Target, DUF3828 domain-containing protein: MRLNAIFLAMCFTVGGLSNALAAQTATELAKAFCQTRVEDNAAGTRNLLTPSLRDAVAEAENRNDAIAKANPDDKPPFGDGIPYQTYPDLAPVCEPGTVTDTDGRTLVEVSYKFPQTPEAGWTDRIAVLSTPEGWLIDDVLYEAPADQTEALTLRMVLESAFDD

Starting minibinder: MRFQEIPTVFEVDLGRRELIVRAYLRDGRAFVDVDDGDEVRRVELPPDLTPRRAALDALRIVFPGKPPEQLELEEVPR

Predicted starting complex, target first:
């Protein structure tokens, strides 16, 4: 009679810690995104995407793999992976910045920093959506090349990488 | 780390061909030459960029209709 009450109380305590994946704010999502980038964790980045963007990435990966199999001597368009960031450099620091919210579109700055070489840093923006599952990334807006005003987005890159 | 008159040289593998990219300083102005084997395209860029960043930006400018690939630039030793 006395032994059954004790071990039931300990079981429900463990279940309460599994809720860490749901970002409750745009800034929390950007922090999680930044962590995946400094860790070079592409699979972690994929888990932060909206279903729509995740599907676009998966389609691009499938087409890339088909081209690689058909042309084993050539580098396919995404041979170095999906470009979740403007430059391929592995920055030791990534930090969220300014949040802009206009016409239902929320953009969060994500700044990549190299403390020993500050001029090597850059700032991207992520387009983020509030969903029932929490905040998710719907696009990456690249930093414009120096002296240019136009930049592509990840969705544009996924759509155009196989053109020609 | 900074632009110099002697070029910083990078190799870039695009599968079917290799590019040679040269970042250098001339008369206080920073340039990047993108050499695809057929022609050399020169891009002037701000001198406060790193040579590596300038090489990447030059590639994005020269190939604007193609998405940026996650490419590893290989710096060629002097």
């Amino acid at each position: 009679m006395r032994l059954n009450a004790i071990f039931l109380a300990m079981c429900f305590t463990v279940g309460g810690l599994s809720n860490a994946l749901a970002a409750q704010t745009a800034t929390e999502l950007a922090k999680a995104f930044c962590q995946t980038r400094v860790e070079d964790n592409a699979a972690g980045t994929r888990n932060l995407l909206t279903p729509s963007l995740r599907d676009a990435v998966a389609e691009a990966e499938n087409r890339n793999d088909a081209i690689a199999k058909a042309n084993p001597d050539d580098k396919p368009p995404f041979g170095d992976g999906i470009p979740y960031q403007t430059y391929p450099d592995l920055a030791p620091v990534c930090e969220p910045g300014t949040v802009t919210d206009t016409d239902g579109r929320t953009l969060v700055e994500v700044s990549y920093k190299f403390p020993q070489t500050p001029e090597a840093g850059w700032t991207d923006r992520i387009a983020v959506l509030s969903t029932p599952e929490g905040w998710l990334i719907d696009d990456v807006l690249y930093e414009a090349p120096a002296d240019q005003t136009e930049a592509l987005t990840l969705r544009m890159v996924l759509e155009s990488a196989f053109d020609d | 780390m900074r632009f110099q008159e002697i070029p910083t040289v990078f190799e870039v593998d695009l599968g079917r061909r290799e590019l040679i990219v040269r970042a250098y300083l001339r008369d206080g102005r920073a340039f990047v030459d993108v050499d695809d084997g057929d022609e050399v395209r020169r891009v002037e860029l701000p001198p406060d960029l790193t040579p590596r960043r300038a090489a990447l930006d030059a590639l994005r400018i020269v190939f604007p209709g193609k998405p940026p690939e996650q490419l590893e630039l290989e710096e060629v030793p002097r």

All structures and binding outcomes described here were predicted by computation, and none was measured.

## Candidate 1: R53I and I61L

The swaps under evaluation were R53I and I61L, and the result was predicted to be a far looser binder than the starting design, which served as the reference. In the binder's helix, R53 had rested against target Y87, hydrogen-bonded to the backbone of target G121 and formed a salt bridge with target E143. Binder I61 had leaned on target P145 and Q148. The candidate had no reliable pose and was dropped, with neither swap's share of the loss isolated.

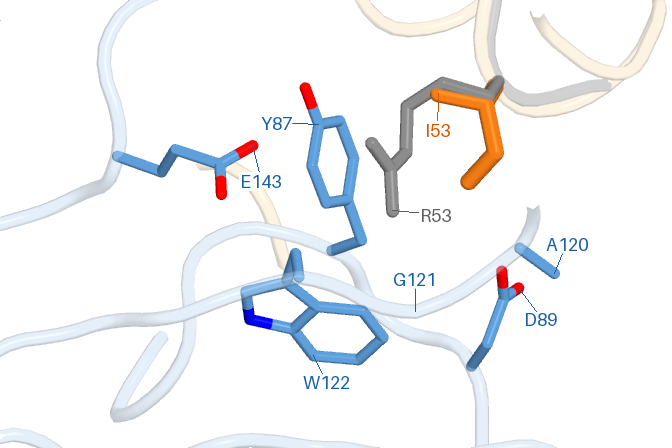
R53I overlaid on the reference pose near target Y87, G121 and E143, with the old side chain gray, the new one orange and target residues blue. Each close-up shows one of several predicted models, with close polar atoms joined by dashes; the discussion ignores those that don't recur across predictions.

## Candidate 2: L45R and R60W

Once L45R and R60W were introduced, the modelled interaction weakened sharply. Binder L45, on a strand, had only grazed target A146. Binder R60, in the helix, had hydrogen-bonded to target Y87 and the E143 backbone while lying against P145. Tryptophan probably could not reproduce arginine's bonding, though the strand swap may also have hurt. Neither was kept.

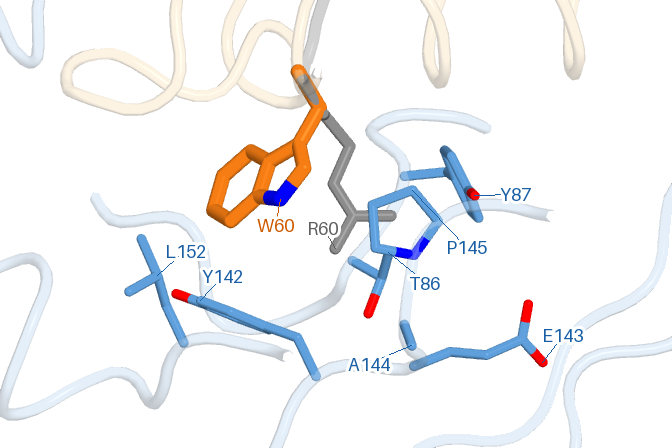
R60W overlaid on the reference pose near target Y87, E143 and P145.

## Candidate 3: G15D and L56G

By prediction, G15D and L56G left the binder holding the target far less tightly. Binder G15, in a loop, had brushed target D74 and K75, and binder L56, in the helix, had sat against target Y87. Glycine offers no side chain to cover an aromatic ring and tends to loosen helices, while the new aspartate may have been repelled by target D74. Either could explain the loss, and the reference stood.

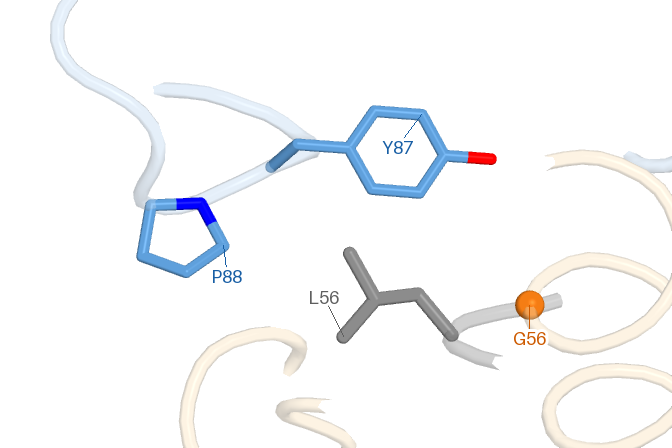
L56G beside target Y87 and P88.

## Candidate 4: I61V

The computed result for I61V was much weaker binding. Valine is only a methyl group smaller than the isoleucine that had fitted against target P145 and Q148, yet the candidate could not be placed with confidence. This suggested a need for a close nonpolar fit, and the binder kept I61.

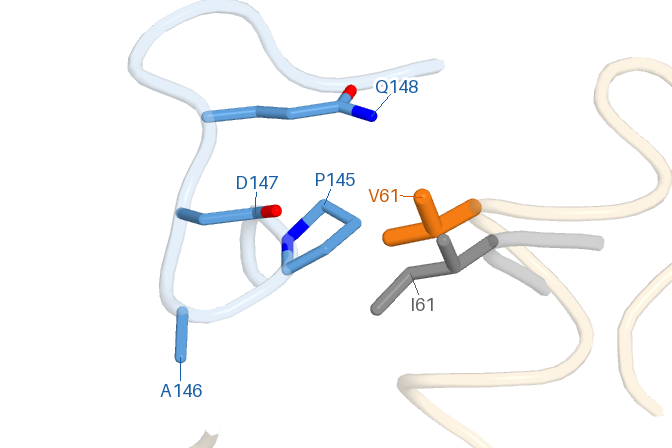
I61V beside target P145 and Q148.

## Candidate 5: D57L

Compared with the reference, the binder carrying D57L showed a large loss of predicted affinity. From the binder's helix, D57 had hydrogen-bonded to target Y87 and the A146 backbone and pressed against P145. Leucine is similarly branched, but its side chain cannot accept hydrogen bonds, a likely reason that no dependable complex emerged. The swap was discarded.

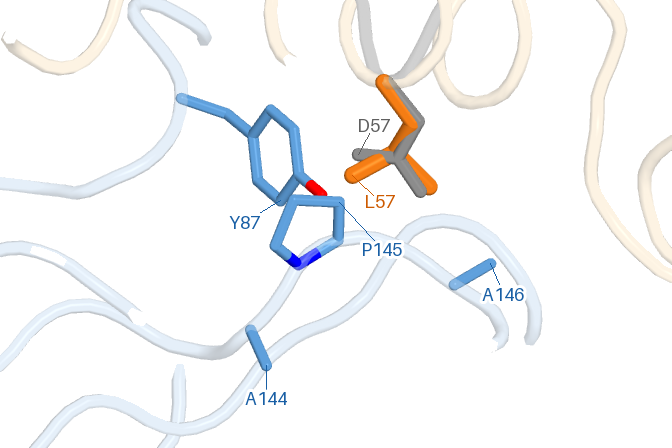
D57L overlaid on the reference pose near target Y87, P145 and A146.

## Candidate 6: E72Q

Bearing E72Q, the binder was predicted to bind with about the same strength. In a binder loop, E72 had made only glancing contact with target D80, and Q72 hydrogen-bonded to that residue through its own backbone. Neither the bond nor the removal of a negative charge brought a clear benefit, so the reference stayed.

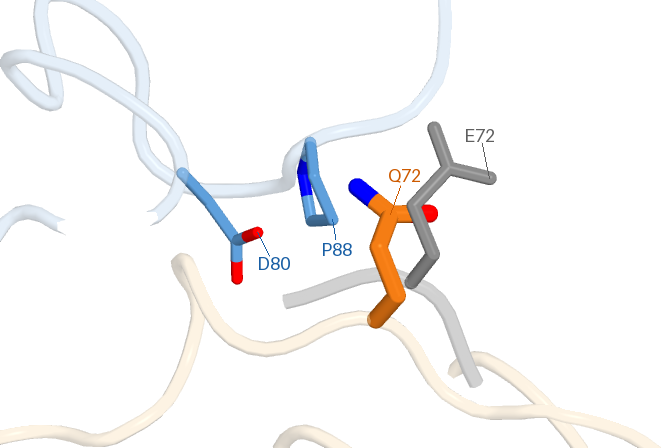
E72Q beside target D80 and P88.

## Candidate 7: R60A

R60A was evaluated next, and it gave a far looser predicted binder than the reference. Alanine could neither replace the arginine's hydrogen bonds to target Y87 and the E143 backbone nor extend as far toward target P145. As a lone swap, it suggested that losing binder R60 could have been enough to account for candidate 2. The arginine was retained.

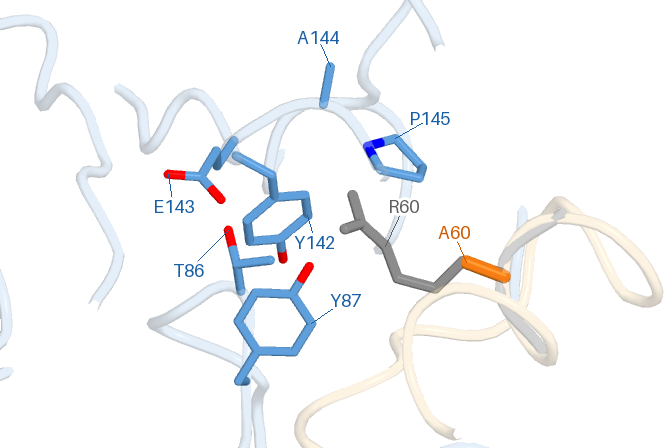
R60A overlaid on the reference pose near target Y87, E143 and P145.

## Candidate 8: R53Q

With R53Q in place, the computed interaction weakened greatly. Glutamine can still donate hydrogen bonds, but it is shorter than arginine and uncharged, and it probably could not both lie along target Y87 and reach the backbone of target G121. No trustworthy pose was available to confirm this, and the swap was set aside.

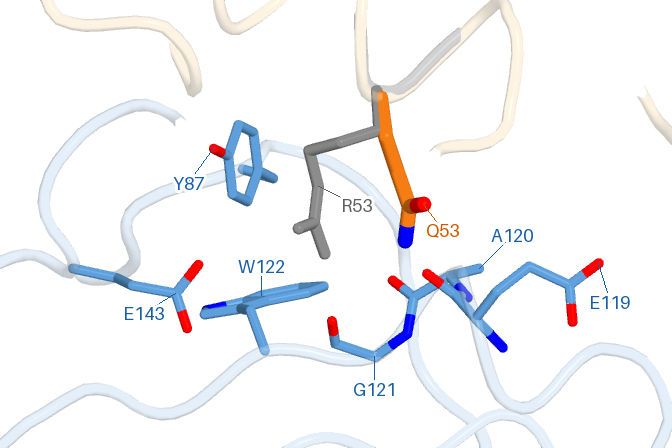
R53Q overlaid on the reference pose near target Y87, G121 and E143.

## Candidate 9: L56V

L56V was expected to leave the binder far less tightly bound. Valine preserved the nonpolar character of the leucine that had met target Y87, so hydrophobicity alone appeared insufficient. Like the glycine in candidate 3, it has less reach and suits a helix less well, and either might have mattered. The binder kept L56.

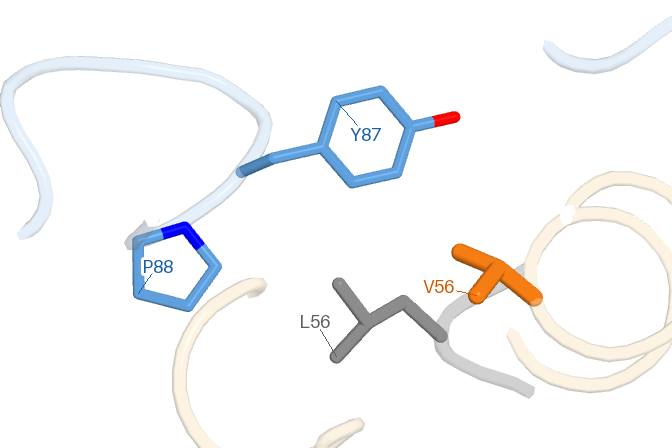
L56V beside target Y87 and P88.

## Candidate 10: G15H and D57Y

For G15H with D57Y, the computation gave much weaker binding. Tyrosine put a bulky ring where the compact binder D57 had linked target Y87 to the A146 backbone, and histidine added bulk near target D74 and K75. Given candidate 5, losing the aspartate was a plausible cause, though the histidine could not be ruled out. Both were dropped.

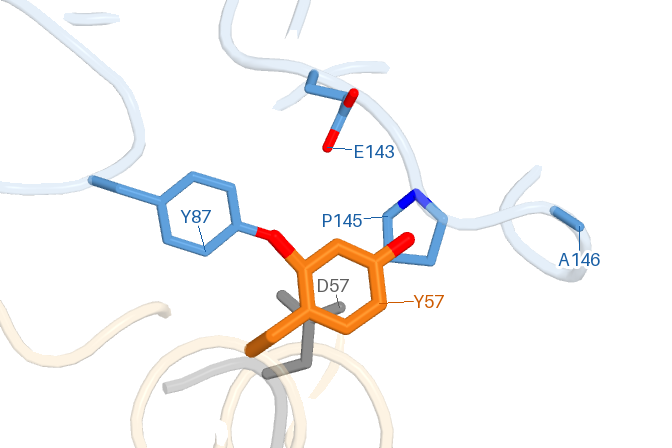
D57Y beside target Y87, P145 and A146.

## Candidate 11: R53A

Relative to the reference, the binder with R53A showed a steep fall in predicted affinity. A methyl group could hardly cover the arginine's span across target Y87, G121 and E143. Together with the glutamine result, this pointed to a need for a long side chain with a hydrogen-bonding tip. The reference was unchanged.

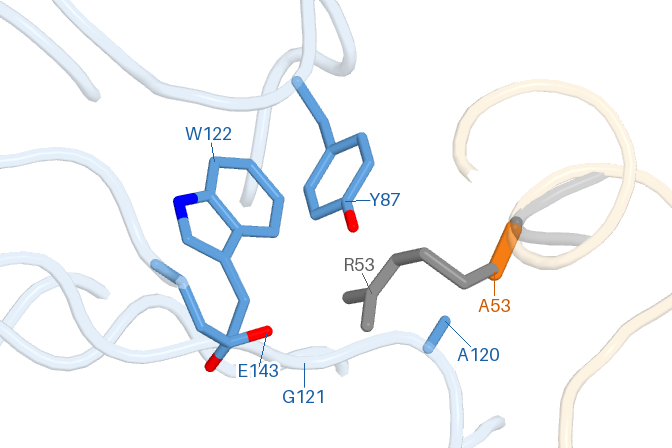
R53A overlaid on the reference pose near target Y87, G121 and E143.

## Candidate 12: Q70R

Carrying Q70R, the binder was predicted to bind more strongly. In a binder loop, Q70 had only skimmed target D80, whereas R70 hydrogen-bonded to the backbone of target K75 and P76 and lay against P77. Arginine's reach and its ability to donate to backbone carbonyls probably accounted for the gain. Binder R53 meanwhile lost its salt bridge with target E143, suggesting that this pairing was dispensable. The candidate became the reference.

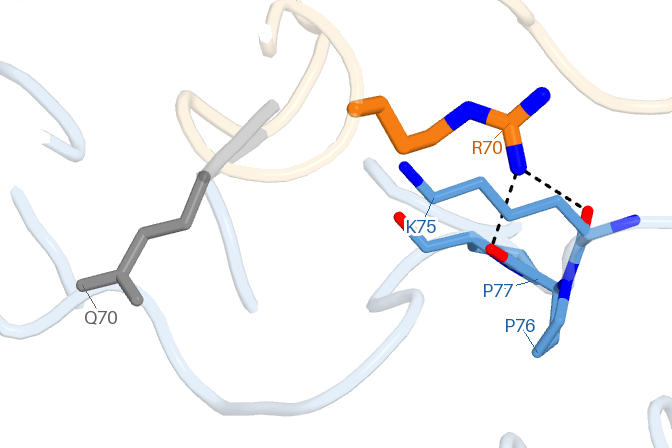
Q70R near target K75, P76 and P77, with the previous binder overlaid on the new pose.

## Candidate 13: P46E and R52S

The pair evaluated here was P46E and R52S, and the modelled binder was far looser than the new reference. Binder P46, in a loop, had nestled against target A146 and D147, and binder R52, in the helix, had formed a salt bridge with target D89. Serine cannot make that bridge, and glutamate may have been repelled by target D147. The effects could not be separated, and neither swap was carried forward.

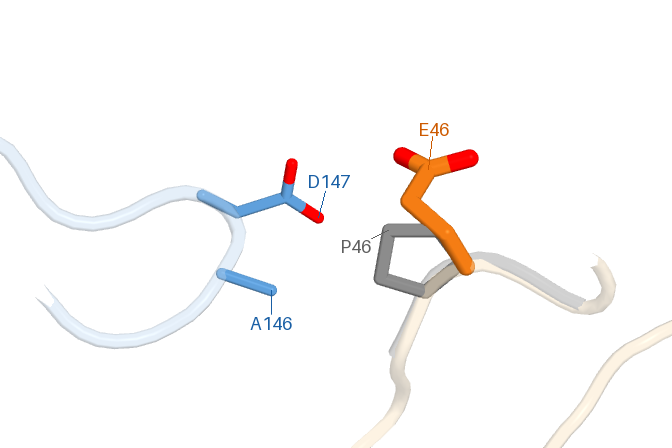
P46E overlaid on the reference pose near target A146 and D147.

## Candidate 14: R53Q and L56E

After R53Q and L56E went in, the predicted interaction became far weaker. Both original residues had lain against target Y87, and binder R53 had also hydrogen-bonded to the backbone of target A120 and G121. R53Q had already been costly alone, and a carboxylate was probably a poor substitute for leucine beside the ring. The pair was discarded.

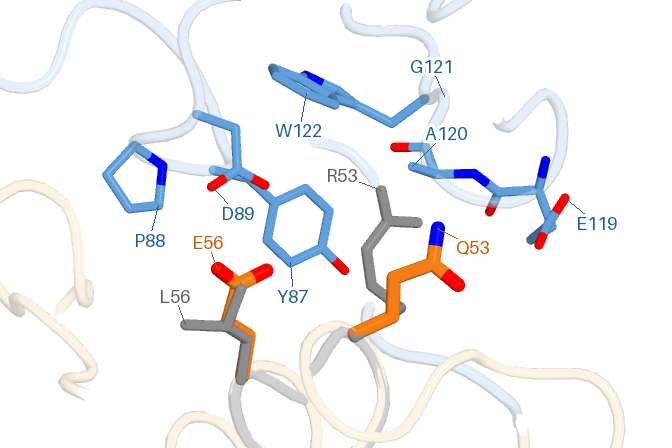
R53Q and L56E overlaid on the reference pose near target Y87, D89, A120 and G121.

## Candidate 15: V12A and E69F

In the prediction, V12A and E69F left the binder gripping the target far more tightly. Binder position 12, on a strand, had no persistent target contact before or after. Binder E69, in a loop, had rested on target G79 with its negative charge close to target D80, whereas F69 only lightly touched target P88. Relief of repulsion therefore seemed a likelier explanation than packing by the new ring, although neither swap was tested alone.

Elsewhere, binder G15 and G65 gained backbone-to-backbone hydrogen bonds with target K75 and A161, respectively. Binder D57 settled against target Y87, while binder P68 lost contact with target T86. Both swaps joined Q70R in the reference.

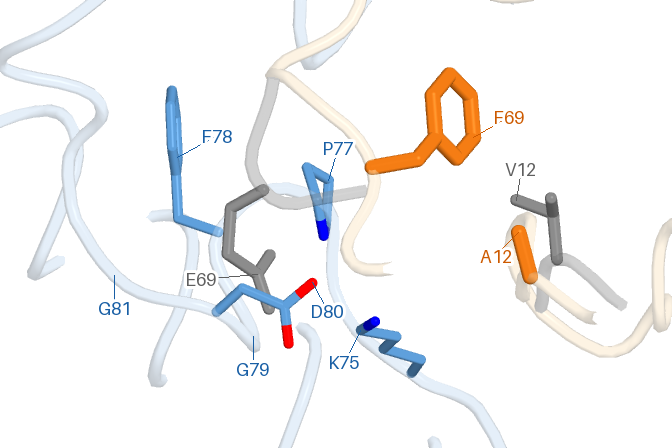
E69F and V12A, shown with target K75, F78, G79 and D80.

## Candidate 16: L49Y and D57E

Much weaker binding was computed for L49Y with D57E. Binder position 49, in a loop, grazed target A146 both before and after. Binder E57 kept the hydrogen bonds to target Y87 and the A146 backbone and still touched P145, but no longer packed against Y87. Binder G15 also lost its bond to target K75, and binder P46 came away from target A146 and D147. Either larger side chain may have nudged the binder out of position, and neither was kept.

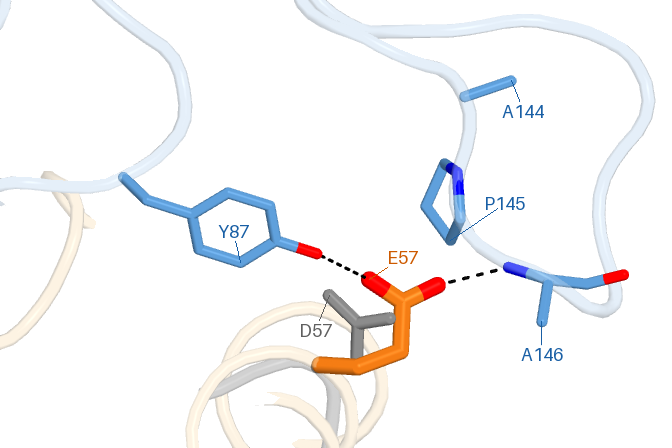
D57E beside target Y87, P145 and A146.

## The final design and what the predictions favored

The best design was candidate 15, which carried V12A, E69F and Q70R. It had a confidently modelled interface and was predicted to bind far better than the start.

Final sequence: MRFQEIPTVFEADLGRRELIVRAYLRDGRAFVDVDDGDEVRRVELPPDLTPRRAALDALRIVFPGKPPFRLELEEVPR

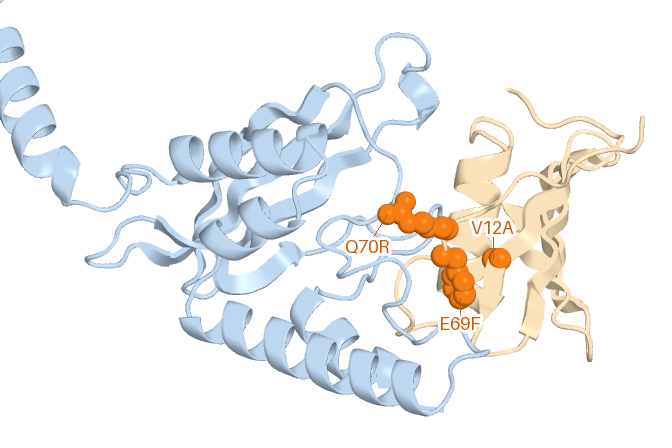
The whole final complex, with the target pale blue, the binder pale orange and the side chains changed by V12A, E69F and Q70R as orange spheres.

The predictions favored preserving the binder helix that faced target Y87 and the target loop from E143 to Q148. That meant arginines at binder positions 53 and 60 to engage the tyrosine and reach the target backbone, a short hydrogen-bond acceptor at D57, and closely fitting nonpolar side chains at L56 and I61. Every candidate that altered one of these lost much predicted affinity, even with swaps as mild as L56V or I61V. Binder G15, P46 and R52, the last paired with target D89, also looked worth keeping, though they were changed only alongside other residues.

The predicted gains came with changes outside the helix. Arginine was favored at binder position 70, although its partners shifted, and in the final complex it lay against target D80 and P88. Phenylalanine in place of glutamate at binder position 69 was favored jointly with alanine at 12. Overall, the predictions favored tuning this neighboring loop, probably keeping negative charge away from target D80, and avoiding changes of size or polarity on the helix's contact face.